The starting design was a 126-residue nanobody directed at a CoA-binding domain-containing protein from Bacteroidota. All structures and outcomes here are computed predictions, untested by experiment.

Target: MSDKKKTVVLGASPNPDRYSFLAVNKLTAHGHPVVAIGKKAAQIGNIPISTDHPSQEDVDTVTLYMNPGNQKEYYDYIMNLHPKRIIFNPGTENDELAKMAGEKGIDTLEACTLVLLSTGQY

Starting nanobody: QVQLVESGGGLVQAGGSLRLSCAASGRLDSLYLMGWFRQAQGKEREFVATIFLIDGFTYYTNSVKGRFTISRDDATNTVYLQMNSLKPEDTAIYYCAAFNLASSGDELSSSRADYWGQGTQVTVSS

Computed backbone of the complex, before any changes:
Amino acid sequence: MSDKKKTVVLGASPNPDRYSFLAVNKLTAHGHPVVAIGKKAAQIGNIPISTDHPSQEDVDTVTLYMNPGNQKEYYDYIMNLHPKRIIFNPGTENDELAKMAGEKGIDTLEACTLVLLSTGQY
Amino acid sequence: QVQLVESGGGLVQAGGSLRLSCAASGRLDSLYLMGWFRQAQGKEREFVATIFLIDGFTYYTNSVKGRFTISRDDATNTVYLQMNSLKPEDTAIYYCAAFNLASSGDELSSSRADYWGQGTQVTVSS
């Protein structure tokens, strides 16, 4: 796992004009393992979008593409994943979740995932 | 402050080629991506191809992979869509758009183009 960061994308969409769609594709193109979770079962290339909360091991990053209200149902799931970090993309910032993450030693970052990938800062 | 102007549309027989151009009247910074969308009569506008200005990464909708190529010329602020092996189902108005990567990342929000062109008609006859 030297340079690969297994990433759970919460709020994935099959709509190609959505940032979460572009993020799944760019993460995959950069060689990161991706688990995509969203409201509708679908495909983004070879990556299925799941509507359930599948158990995952060795998650490096959870990246959020949903507003704070919609994040609430995922709090327990995110904490059970034990990621190294959570990325709050613009418009998804959530002080409550960030505080919960901090209490469990999970790093948090307010940043655009696409910008981090494009600049080599992911 | 930035205007996008498409050109290169027209009538072409199936199997033929066209190259669309999208000229920007001002410079877009590296935090933008540019893309092509199309709208066939009676249908919603759909994504075709995109290019990230920061690193040149490209992405294509499945129906055009292998046939269309998006590219850019930074010196002229121009993005191109080379369309080969055209099919009647490619008939549409083609729009150029520019999106700021720092816009909302909420899955429920559509990407919102900061700039759209006026469109150029592509008609592919059988």

Numbering runs sequentially along each chain rather than by an antibody scheme. The nanobody's CDR2 lay against target helices, with F52, I54, F57 and Y59 covering F21, N25, K26, A29, L114, S118 and T119, and D55 forming a salt bridge to target K26. Binder L31 and L101 met target V115. CDR3 hydrogen-bonded to target R18, Y19, Y65 and P90, while framework F37 and F47 rested on target D17 and P16.

The first step was E107K in CDR3, and its predicted outcome for target engagement was an improvement. The glutamate had touched target S13 and made backbone hydrogen bonds with R18 and Y65. The lysine lay against R18 despite their like charges, so charge pairing there does not explain the gain. Binder L101 left V115, but L108 picked up target D17 and L22, which may have helped. This became the incumbent.

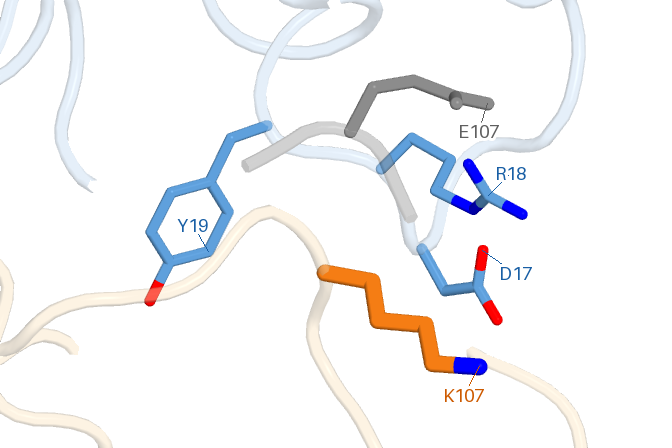
E107K near target D17, R18 and Y19, with the old side chain gray, the new one orange and target residues blue. Throughout, dashed lines are the polar contacts of just the one model drawn; the text counts only contacts that most of the models share.

I54P in CDR2 rendered the binder far less potent in the prediction. The isoleucine had rested on target S118; with proline, no reliable pose emerged. Proline restricts the backbone and removes an amide hydrogen, so it may have distorted the loop. The incumbent stayed.

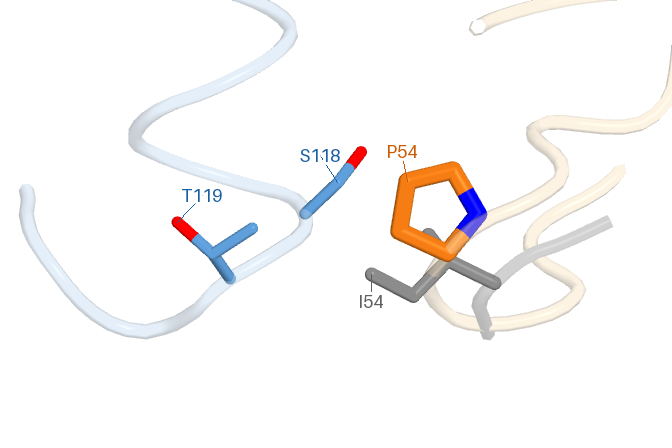
I54P beside target S118 and T119.

Taken on its own, L101W in CDR3 appeared to disfavor predicted binding strongly and was dropped. The leucine had sat against target L114, and the variant could not be placed with confidence. The indole was probably too bulky for that spot.

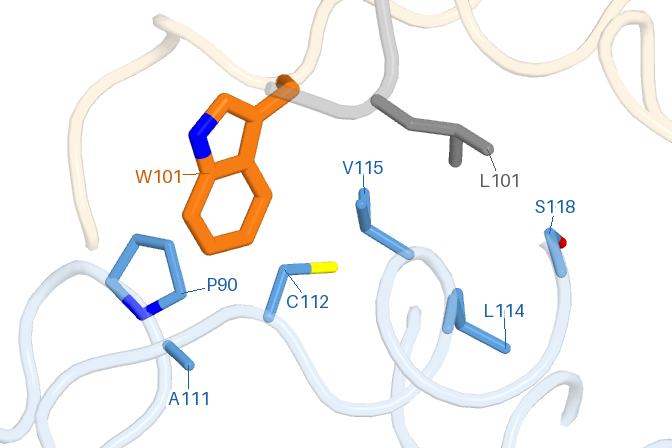
L101W among target P90, C112, L114, V115 and S118.

The computed consequence of S104T in CDR3 was preserved binding. Serine had only grazed target P90, whereas threonine touched and hydrogen-bonded to target Y19, and binder F47 reached D17. These added contacts brought no clear benefit, and the mutation was not kept.

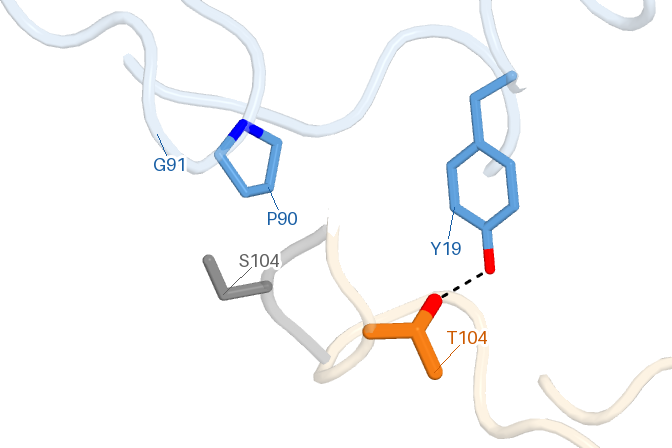
S104T near target Y19, P90 and G91.

Our calculations indicated that G105S, also in CDR3, was about neutral toward complex formation. Glycine had brushed target Y19, serine made no consistent contact, and binder L108 lost target L22. The position seemed to tolerate a small side chain, but the incumbent stood.

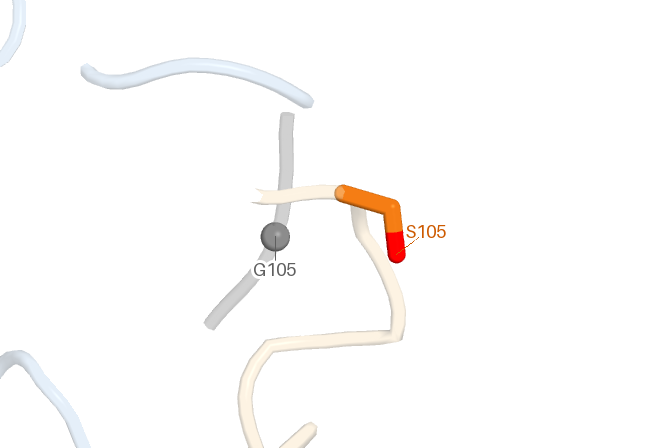
G105S, with no target residue near enough to be drawn.

For F57W in CDR2, the predicted outcome was better engagement. Phenylalanine had covered target K26 and A29; tryptophan added N25, plausibly because its broader ring spans more of the helix. The pose shifted, bringing binder I54 and L101 onto V115 and L101 onto Y19, while D106, K107 and L108 lost contacts with the target's D17–Y19 stretch. W57 was carried forward.

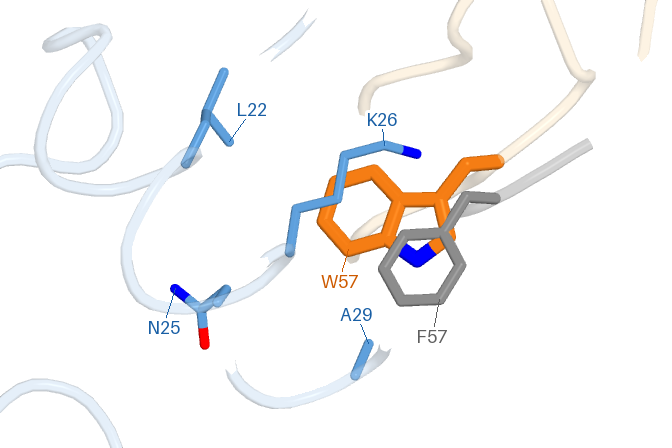
F57W against target L22, N25, K26 and A29.

N100S in CDR3 made the modelled binder much less potent and was discarded. Asparagine had made a backbone hydrogen bond to target Y19, which serine scarcely reached. Binder Y32 and D55 gained contacts, but L31 lost V115 and L101 lost Y19 and L114. The asparagine may have been supporting the shape of the loop.

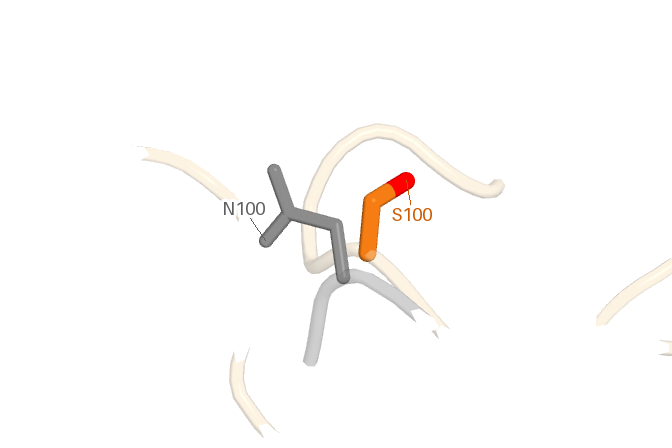
N100S, with no target residue within drawing range.

Taken together, the CDR2 mutations F52R, D55S and Y59R appeared to disfavor predicted binding heavily, and none was retained. F52 had contacted target L114, D55 had paired with K26 and touched S118, and Y59 had covered F21 and N25. No dependable pose remained. Removing an acid and adding arginines near K26 could be repulsive, but no single mutation can be blamed.

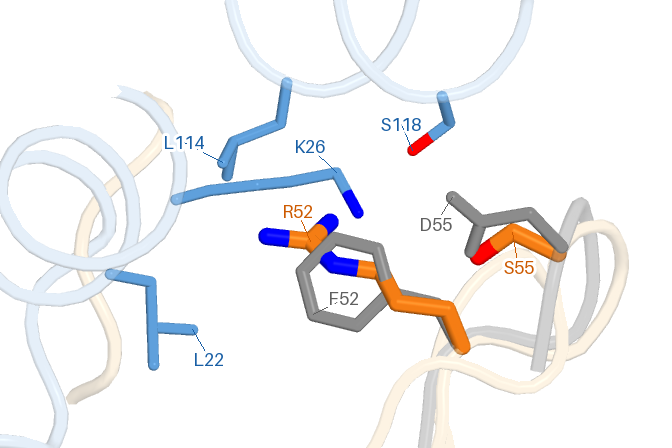
F52R and D55S, overlaid on the earlier pose, near target L22, K26, L114 and S118.

The modelled consequence of L33Y in CDR1 was greatly weakened binding, leaving the incumbent in place. Leucine had made only glancing contact with target Y19 and L22, yet with tyrosine the complex had no convincing arrangement. There may have been too little room for the ring.

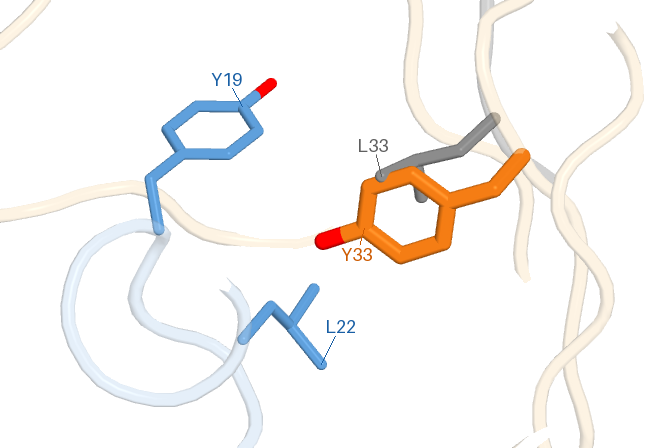
L33Y next to target Y19 and L22.

Calculations indicated that D55G and Y59L in CDR2, combined with F99L in CDR3, strongly disfavored complex formation. The original residues had supplied the salt bridge to target K26 and contacts with S118, F21, N25 and Y19. The variant lacked a trustworthy pose and was set aside. Like the earlier triple mutant it removed D55, which was suggestive but did not isolate that residue.

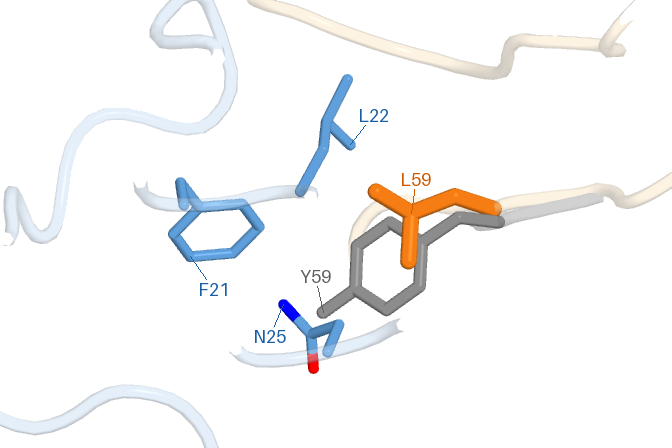
Y59L, overlaid on the earlier pose, near target F21, L22 and N25.

The predicted outcome of L31I in CDR1 was a loss of engagement. Leucine had touched target V115, while isoleucine held no lasting contact. Binder L33 and F52 gained contacts, but L101 came off L114 and V115. Branching nearer the backbone seemed to suit this hydrophobic patch less well, and leucine stayed.

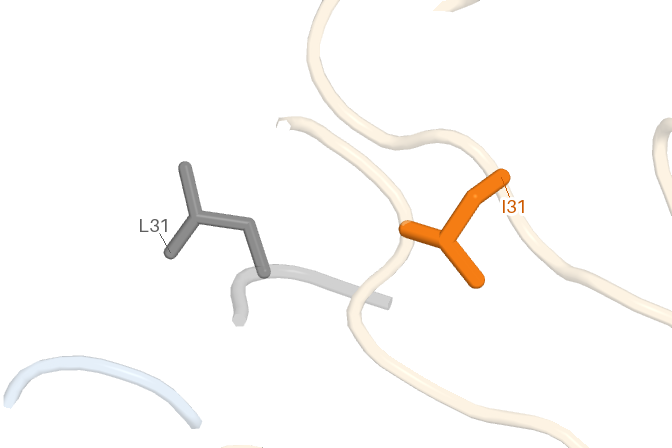
L31I, with no target residue close enough to appear.

A102F, S110R and S111E, made together in CDR3, rendered the binder more potent in the model. Alanine had hardly reached target P90, whereas phenylalanine settled on C112 and V115. S110 had skimmed target R18 and S111 had hydrogen-bonded to D17; neither replacement kept a stable contact. Binder D106 gained a salt bridge to R18 and a backbone hydrogen bond with Y19, and K107 returned to R18. Hydrophobic burial and charge pairing were both plausible contributors, though credit could not be divided. This variant became the incumbent.

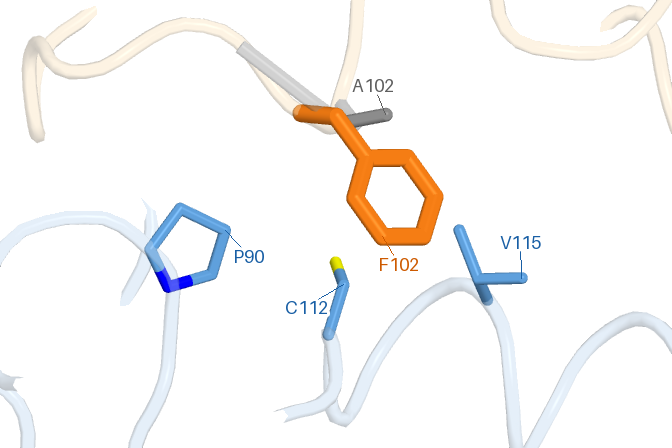
A102F beside target P90, C112 and V115.

Taken alone on this background, N100S appeared to disfavor predicted binding sharply and was again rejected. This time asparagine only brushed target Y19 and serine made the backbone hydrogen bond, so that bond cannot explain both results. The pose moved: binder F37, F52 and I54 gained contacts, but Y59 lost L22, F102 lost V115 and D106 lost its salt bridge. A structural role for N100 would fit both steps.

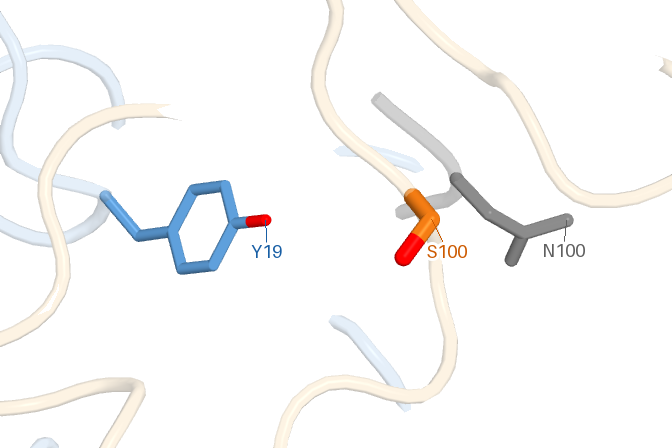
N100S near target Y19.

The computed consequence of the reversion W57F was weakened binding. Tryptophan had lain on target N25 and K26; phenylalanine touched both plus A29, while binder I54 lost V115. The ring's own contacts did not account for the decline, though its size may matter for seating CDR2. W57 remained.

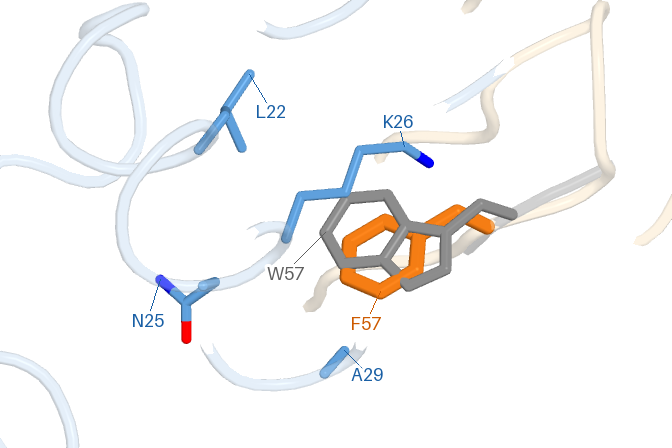
W57F against target L22, N25, K26 and A29.

Our calculations indicated that Y59S in CDR2 favored complex formation. Tyrosine had covered target F21, L22 and N25, whereas serine just grazed F21 and L22. Binder W57 now reached L22 and F47 reached D17, suggesting that the smaller residue let its neighbors settle closer. S59 joined the incumbent.

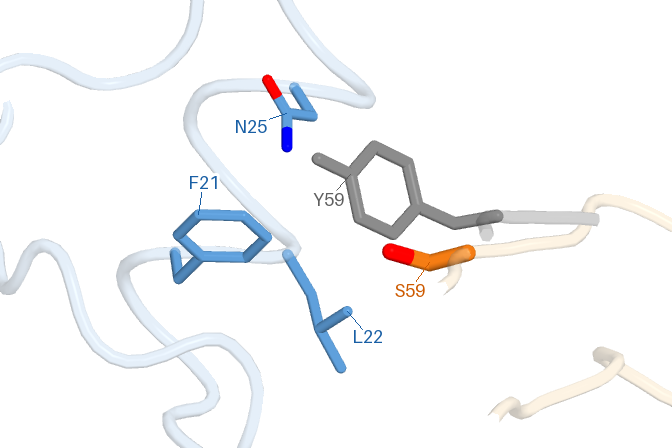
Y59S near target F21, L22 and N25.

With S59 present, the predicted outcome of W57F was a loss. Phenylalanine kept target N25 and K26 but exchanged L22 for A29. Binder F52 gained K26, while D55 lost its hydrogen bond and packing with target S118. The larger ring again seemed to seat CDR2 better, and the incumbent was kept.

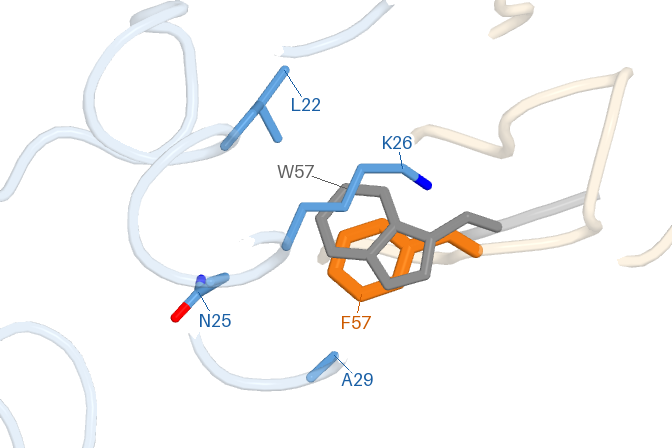
W57F among target L22, N25, K26 and A29.

The best design overall carried F57W, Y59S, A102F, E107K, S110R and S111E. It was predicted to bind far better than the start, with a confidently modelled interface.

Final nanobody: QVQLVESGGGLVQAGGSLRLSCAASGRLDSLYLMGWFRQAQGKEREFVATIFLIDGWTSYTNSVKGRFTISRDDATNTVYLQMNSLKPEDTAIYYCAAFNLFSSGDKLSRERADYWGQGTQVTVSS

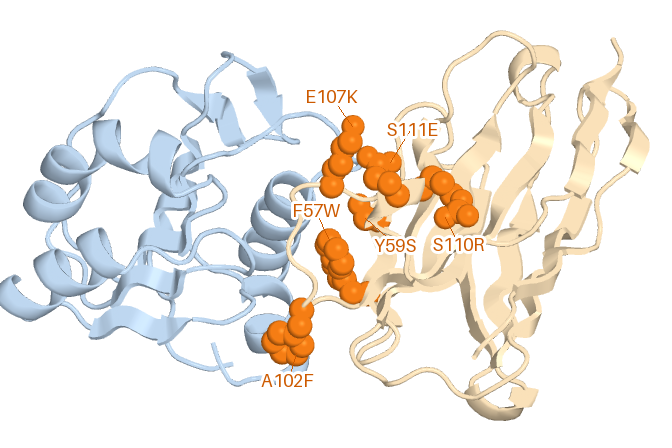
The final complex, with the target pale blue, the binder pale orange and side chains that differ from the start as orange spheres.

The predictions favored hydrophobic cover over target L114 and V115, supplied by binder L31, F52, L101 and F102, with I54 on the neighboring S118 and T119. Against target L22, N25 and K26, they preferred tryptophan at binder position 57 and a small serine at 59. The best design paired binder acids with target bases, D55 with K26 and D106 with R18, although neither acid was tested alone. Binder F47, K107 and L108 held the target's P16–Y19 stretch, with lysine preferred to glutamate at 107. Asparagine was favored at 100 despite its slight contact, while small changes at 104 and 105 mattered little. The predictions argued against proline at 54, large aromatics at 33 or 101, isoleucine at 31, serine at 100, a smaller ring at 57, and the combined changes that removed D55.